Designing a minibinder against a bacterial CopG domain protein

The target is a bacterial ribbon-helix-helix protein, CopG domain-containing.

Target sequence: MSEIVSLELPGESLRSAQEVASRTHRRVEDVLVEWIDKAAAEVPVESLSDESILSLCDMQMTDADQETLSRLLSRNRENRLSELERRQLGDLMTVYRRGLVRKAQAWKEAVARGLKASLS

Starting binder: MKEEDEIIANLKIAAKDLREIFAELVKEILNKKGKKDDYEKYLKHFKKALDIFLEKLKKKNKGYTPNDRFDEVLEFVKKHLKELEKKLK

Computed backbone of the complex, before any changes:
């Protein structure tokens, strides 16, 4: 579930995001969400709230990302990837691999905190 | 290269970290049961079992999504911890 928040950004941060957005043909908001998501993925699981831990225990790659990953893998098998698609595939495979580890870490932490009986 | 091969290769990379997570839980279970001396024995058996499981998962093809394979690895880990807890009662 997503929520809307309003933020006041330092001018240097906004200029940096605007530069990246212009160079990559994206909205500034999309660049900022990507940066925040990357920073959030660096937060140790052990420091998260009980609610966030339980949310991570249930996370999955979205259906859209999963379909994109499957399509890119199929095109890779056929040797039909563009340069952009090759980069996308690499990024999605990294997200997939790290997501498994992060979900397992959340599950371990949930058990340690008593939020889950040993292994559901 | 087959779709399953890349997915399994990435799951095997993740398995290194999964073994560490699993080892901590095994240590907790063995400590509670007073069987601390059995740590290495159970960890070796888990590592071997996980490797065999990943090779079997590679052979499953039709109808399996990336999320399905992701969840199967995690469920395998959970099942082994449950079995360990049962054995040590």

Nothing here is measured: all structures and outcomes are computed predictions.

How does binding change when the binder has aspartate in place of Glu3, glycine in place of Ala14 and arginine in place of Leu81?

Prediction: It erodes sharply. The variant cannot be placed reliably on the target, so its contacts are unknown. Shortening Glu3 may break its salt bridge to target Arg77, and glycine may loosen the first helix.

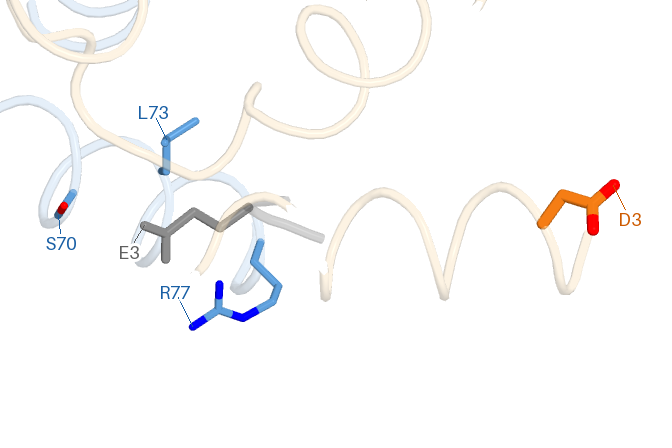
Aspartate (orange) in place of Glu3 (gray), overlaid on the starting pose, with target Leu73 and Arg77 (blue). In every panel, a dashed line is a polar contact in that particular model; the text goes by what most predictions agree on, which may be fewer bonds.

True or false: phenylalanine in place of both Ile7 and Ala14 changes the starting baseline's binding very little.

Prediction: False; binding deteriorates. Ile7 lies against target Leu73 and Tyr96, and Ala14 against target Arg97. The new pose is uncertain, but two rings may crowd these spots.

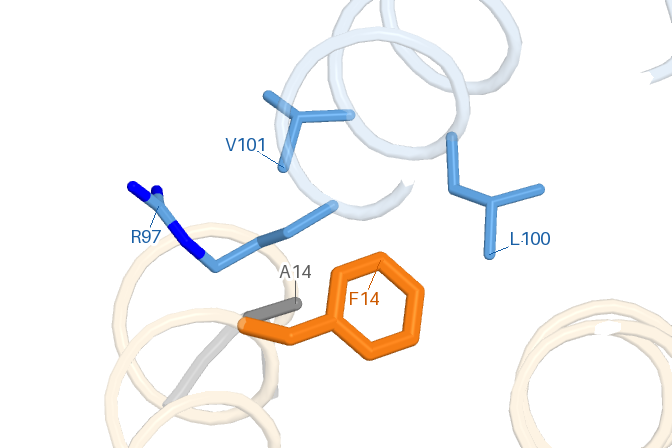
Phenylalanine in place of Ala14, with target Arg97 and Leu100.

With methionine in place of Ala14, serine in place of Asp71 and arginine in place of Lys82, is the binder stronger or weaker?

Prediction: Weaker. No dependable complex emerges. Asp71 hydrogen-bonds to target Gln60 and forms a salt bridge with target Lys103, so losing its charge may contribute.

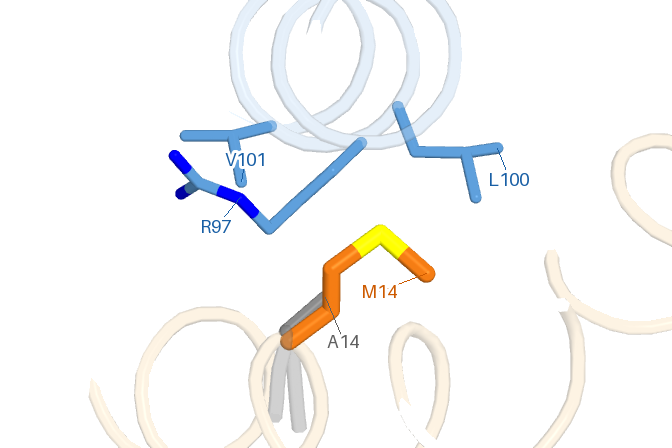
Methionine in place of Ala14, with target Arg97 and Val101.

Imagine the baseline with valine in place of Glu6, alanine in place of Asn10 and glutamine in place of Asn67. How does affinity compare?

Prediction: Much lower. All three original residues make hydrogen bonds to the target: Glu6 to Asn76, Asn10 to Arg97, and Asn67 to Gln66 and the Met61 backbone. Disturbing them together may explain why the pose becomes uncertain.

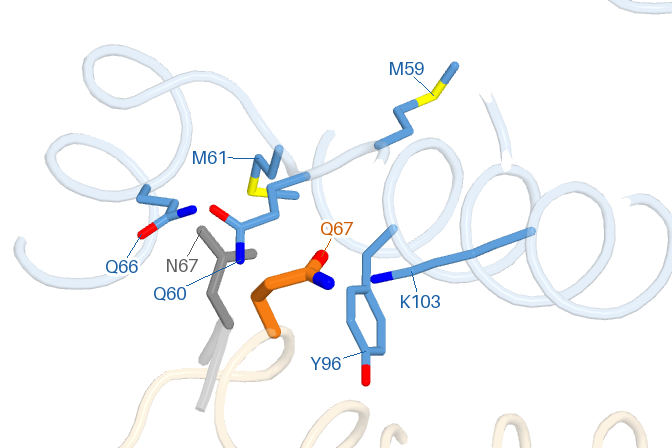
Glutamine in place of Asn67, with target Met61 and Gln66.

Could you tell me whether the binder gains or loses affinity with aspartate in place of Glu6, lysine in place of Arg69 and glutamate in place of Leu81?

Prediction: It loses a great deal. The new contacts are unresolved, but Leu81 rests on target Trp107 and Leu119, a nonpolar patch that probably suits a carboxylate poorly.

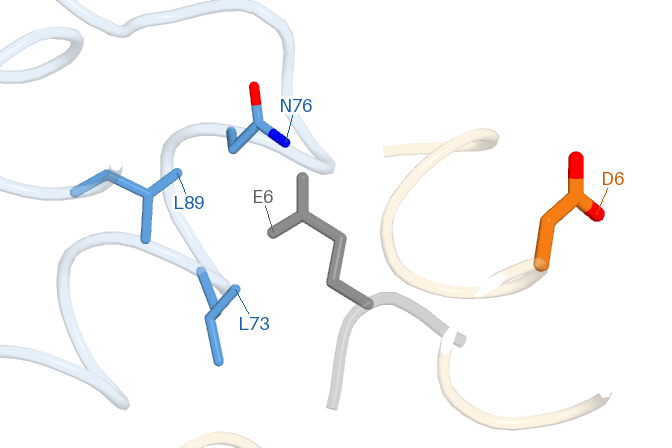
Aspartate in place of Glu6, overlaid on the baseline pose, with target Leu73 and Asn76.

What happens to binding when the binder has leucine in place of Asp68, serine in place of Val73 and tyrosine in place of Glu85?

Prediction: It erodes severely. Only Val73 has a substantial baseline contact, with target Leu100. Small, polar serine may cover that leucine poorly, though the variant's placement is too doubtful to tell.

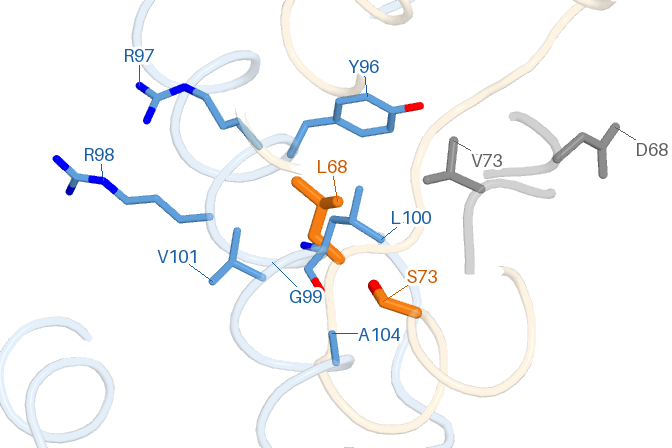
Leucine in place of Asp68 and serine in place of Val73, overlaid on the baseline pose, with target Tyr96 and Leu100.

True or false: the baseline binds much the same with aspartate in place of Leu11 and glutamate in place of Leu81.

Prediction: False; binding worsens. Both swaps put charge where leucine meets a target ring, Tyr96 and Trp107 respectively. No clear pose results, perhaps because burying charge is costly.

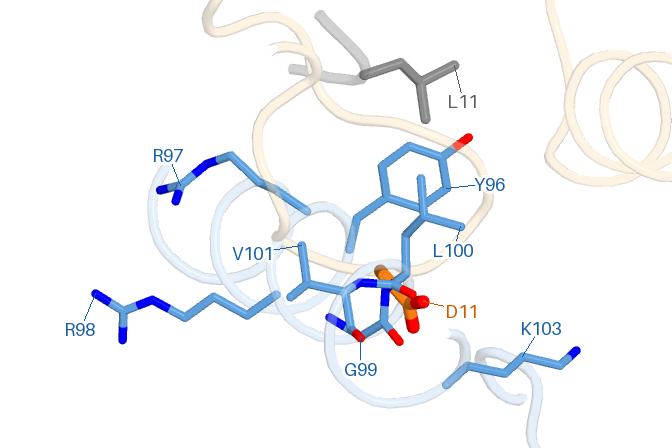
Aspartate in place of Leu11, overlaid on the baseline pose, with target Tyr96 and Leu100.

Would you call the binder stronger or weaker with leucine in place of Glu3, phenylalanine in place of Lys78 and aspartate in place of Glu85?

Prediction: Weaker. Leucine cannot keep the salt bridge to target Arg77, and a rigid ring may fit target Trp107 and Leu119 less well than flexible lysine. Without a trustworthy pose, both explanations are tentative.

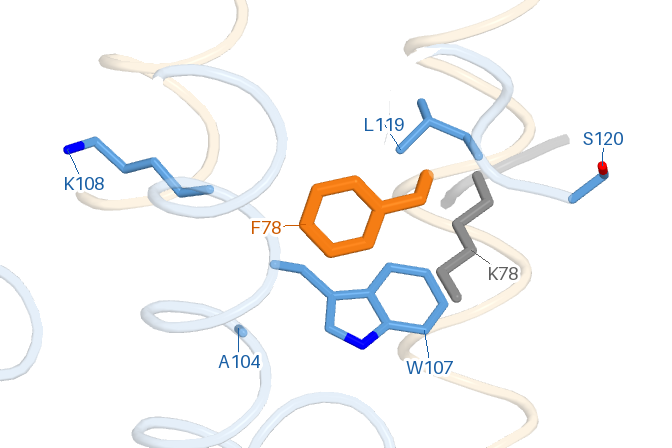
Phenylalanine in place of Lys78, with target Trp107 and Leu119.

Picture the baseline with phenylalanine in place of Glu3 and tyrosine in place of Asp17. How does affinity compare?

Prediction: Much higher, and this variant becomes the baseline. Phe3 gives up the salt bridge to target Arg77 but reaches beyond Leu73 to the target's Leu89 and Met93. Where Asp17 touched target Val101, Tyr17 lies along target Ala104, Gln105 and Lys108, hydrogen-bonding to Gln105.

The binder also shifts, so that its Glu20 rather than Glu24 meets target Lys108, and its Ala14 reaches target Leu100. Both rings plausibly bury more surface, but their contributions cannot be separated.

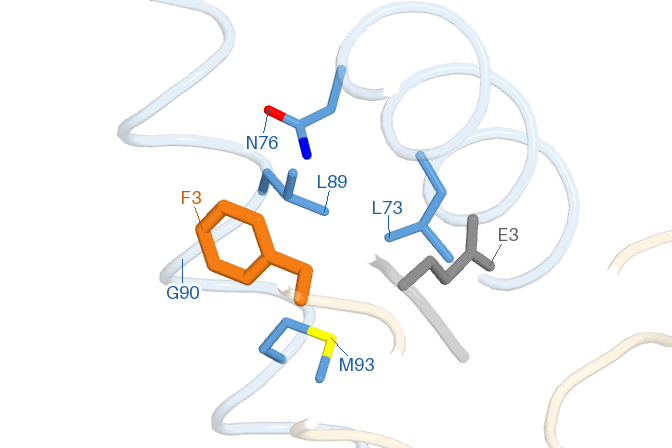
Phenylalanine in place of Glu3, the old binder overlaid on the new pose, with target Leu73, Leu89 and Met93.

Can you say whether the new baseline gains or loses affinity with valine in place of both Ile13 and Leu18?

Prediction: It loses affinity. Position 13 still grazes target Val101, but position 18 loses its faint touch on target Trp107, and binder Ile21 leaves target Leu119. The shorter side chains may fill the interface less well.

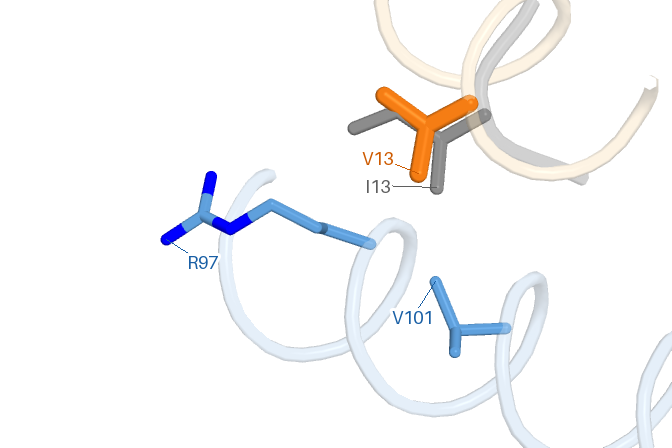
Valine in place of Ile13, with target Arg97 and Val101.

How does binding respond to alanine in place of Arg19, isoleucine in place of Leu25 and tyrosine in place of Lys56 in the binder?

Prediction: It falls steeply. Only Leu25 steadily touches the target, at Val111 and Leu119. Isoleucine's different branching may fit poorly there, although the unsettled pose leaves the cause open.

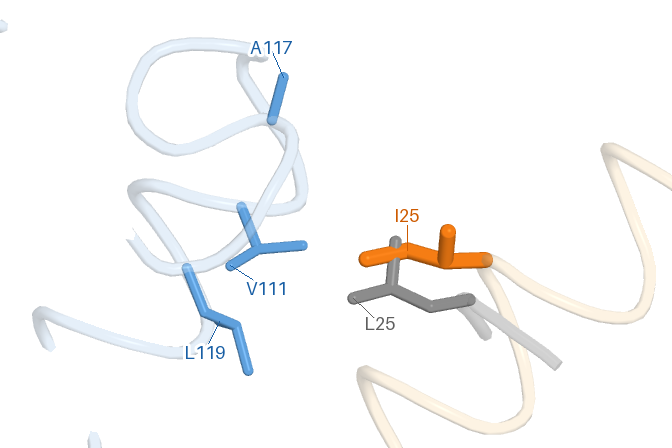
Isoleucine in place of Leu25, overlaid on the baseline pose, with target Val111 and Leu119.

True or false: threonine in place of Asn61, histidine in place of Tyr64 and asparagine in place of Leu74 hardly affect the baseline's binding.

Prediction: False; binding deteriorates greatly. The variant finds no convincing position. Leu74 leans on target Trp107, and a polar amide is probably a poor substitute, though the two loop swaps may also matter.

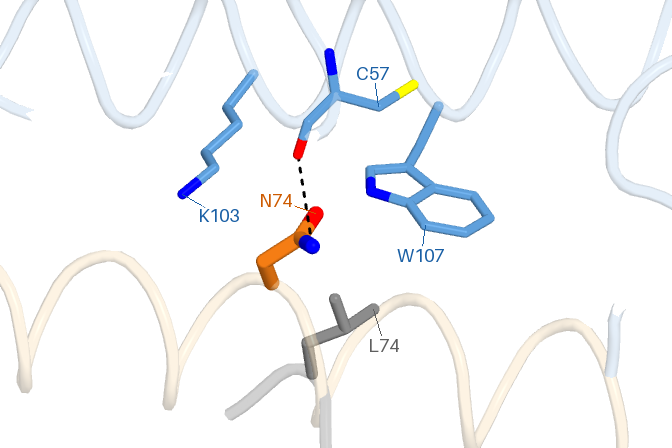
Asparagine in place of Leu74, with target Lys103 and Trp107.

Is the binder stronger or weaker with tyrosine in place of both Met1 and Leu18, and leucine in place of Lys78?

Prediction: Far weaker. Tyr18 may be too bulky near target Trp107, and Leu78 may disturb the contact with target Leu119. The modelled complex is too uncertain to decide.

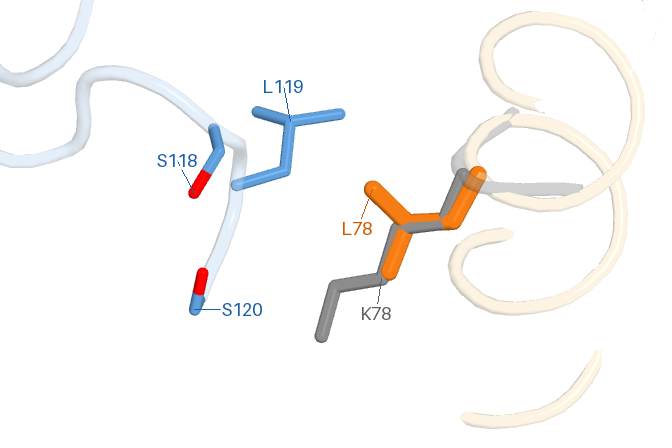
Leucine in place of Lys78, overlaid on the baseline pose, with target Leu119.

Suppose the baseline has aspartate in place of Glu4, lysine in place of Thr65 and arginine in place of Glu85. How does affinity compare?

Prediction: Higher, and all three swaps carry forward. Asp4 keeps the salt bridge to target Arg77. Lys65 trades a hydrogen bond to target Gln66 for a salt bridge with target Glu67. Unlike Glu85, which makes no steady contact, Arg85 hydrogen-bonds to the target backbone at Leu119 and Ser120. Either new polar link could contribute.

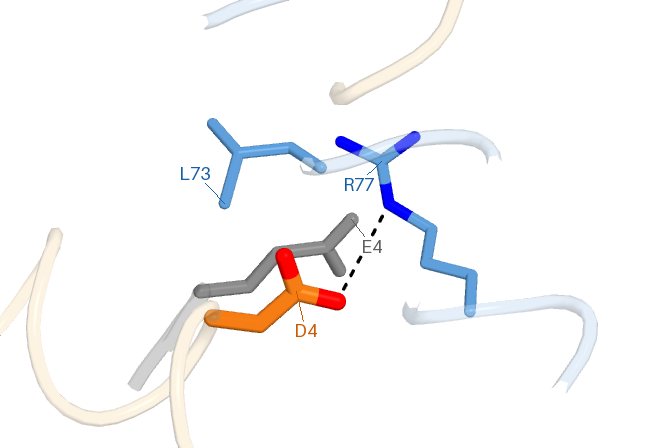
Aspartate in place of Glu4, with target Leu73 and Arg77.

Could you tell me whether the binder gains or loses affinity with lysine in place of Leu11, tyrosine in place of Ile21 and tryptophan in place of Lys78?

Prediction: It loses heavily. Leu11 covers target Leu100, while Ile21 nestles among target Trp107, Lys108, Val111 and Leu119. Adding a charge and two large rings may disrupt this face, and no reliable arrangement appears.

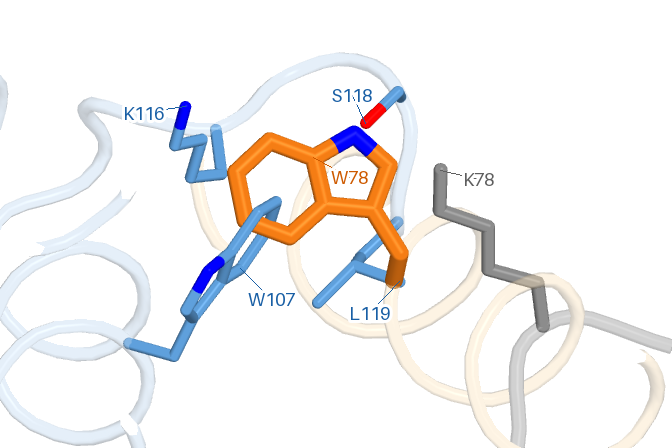
Tryptophan in place of Lys78, overlaid on the baseline pose, with target Trp107 and Leu119.

Briefly, what do lysine in place of Arg69 and isoleucine in place of Leu81 do to the baseline's binding?

Prediction: They leave it about as is, and neither is kept. Before and after, these positions only brush target Tyr96 and Leu119 respectively, which may be why conservative swaps are tolerated. Binder Lys78 gains contact with target Trp107 without evident benefit.

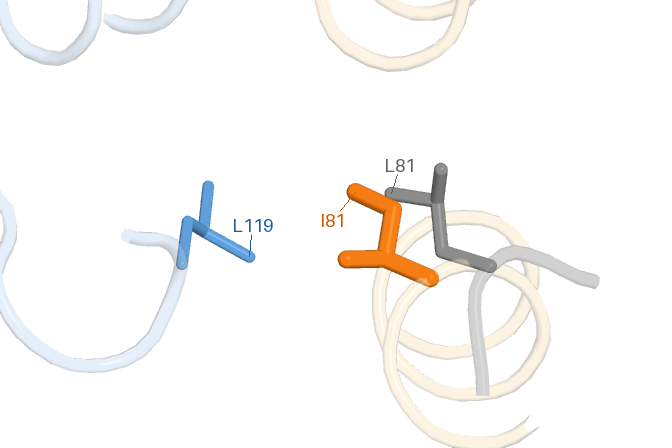
Isoleucine in place of Leu81, with target Leu119.

With alanine in place of Asn10 and glutamate in place of both Ile29 and Asp37, is the binder stronger or weaker?

Prediction: Stronger, making this the baseline. Position 10 still touches target Arg97, positions 29 and 37 still make no steady contact, and binder Ile13 settles against target Val101. These contacts explain little; alanine may stabilize the helix. The same alanine swap appears in an earlier losing variant, so context seems to matter.

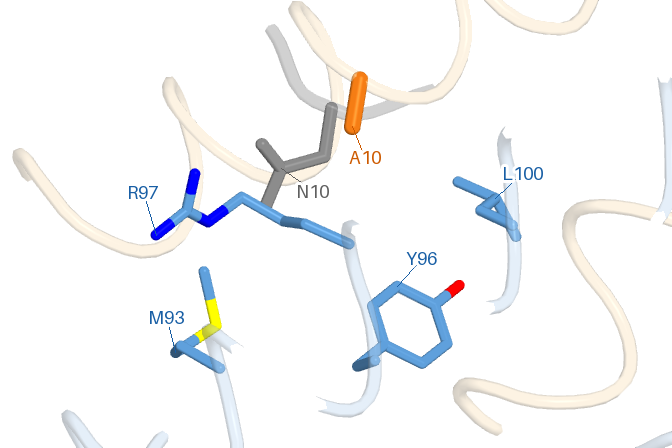
Alanine in place of Asn10, with target Met93 and Arg97.

Imagine this baseline with tyrosine in place of Ile21, glutamate in place of Asp68 and valine in place of Leu74. How does affinity compare?

Prediction: Much lower. Tyr21 gains a hydrogen bond to the target's Leu119 backbone but abandons target Trp107. Binder Leu25 loses target Val111 and Leu119, and binder Glu6 loses its salt bridge to target Arg97. Positions 68 and 74 keep their contacts, so the large ring may be prying the helix away, though it is not tested alone.

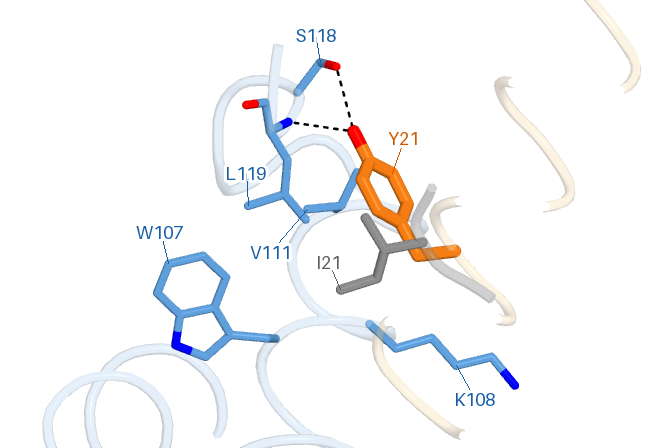
Tyrosine in place of Ile21, with target Trp107, Val111 and Leu119.

The best design carries Phe3, Asp4, Ala10, Tyr17, Glu29, Glu37, Lys65 and Arg85, and is predicted to bind far better than the start.

Final binder: MKFDDEIIAALKIAAKYLREIFAELVKEELNKKGKKEDYEKYLKHFKKALDIFLEKLKKKNKGYKPNDRFDEVLEFVKKHLKELRKKLK

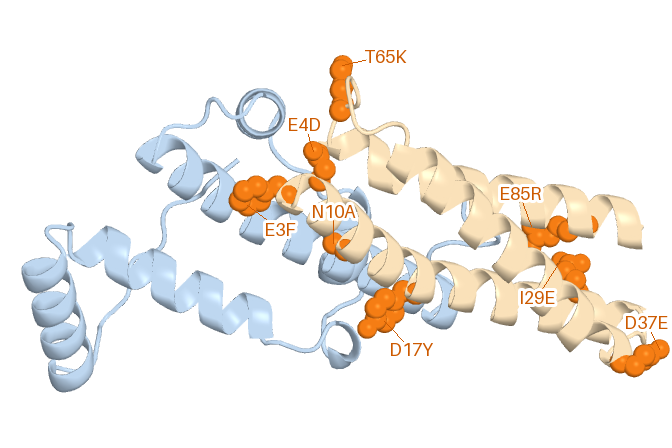
The final complex, with the target pale blue, the binder pale orange and changed side chains as orange spheres.

The predictions favor a long nonpolar binder face edged with polar links. On the first helix, they favor aromatic Phe3 against target Leu89 and Met93, together with Tyr17 against target Ala104 and Gln105. Aliphatic Ile7, Leu11, Ile21 and Leu25 cover the target from Leu73 and Tyr96 through Leu100 to Trp107, Val111 and Leu119. On the third helix, binder Phe70 and Leu74 also meet target Trp107, while binder Asn67 hydrogen-bonds to target Met61 and Gln66. At the edges, acidic binder residues 4, 6 and 20 pair with target Arg77, Arg97 and Lys108, and binder Arg85 reaches the target's tail, at Ser118 in the final model.

The predictions disfavor variants that put polar or charged groups at binder positions 11, 73, 74 or 81, large rings at 21 or 78, or replacements for Ala14 or Leu18. Since every variant combines swaps, these preferences are inferences about individual positions.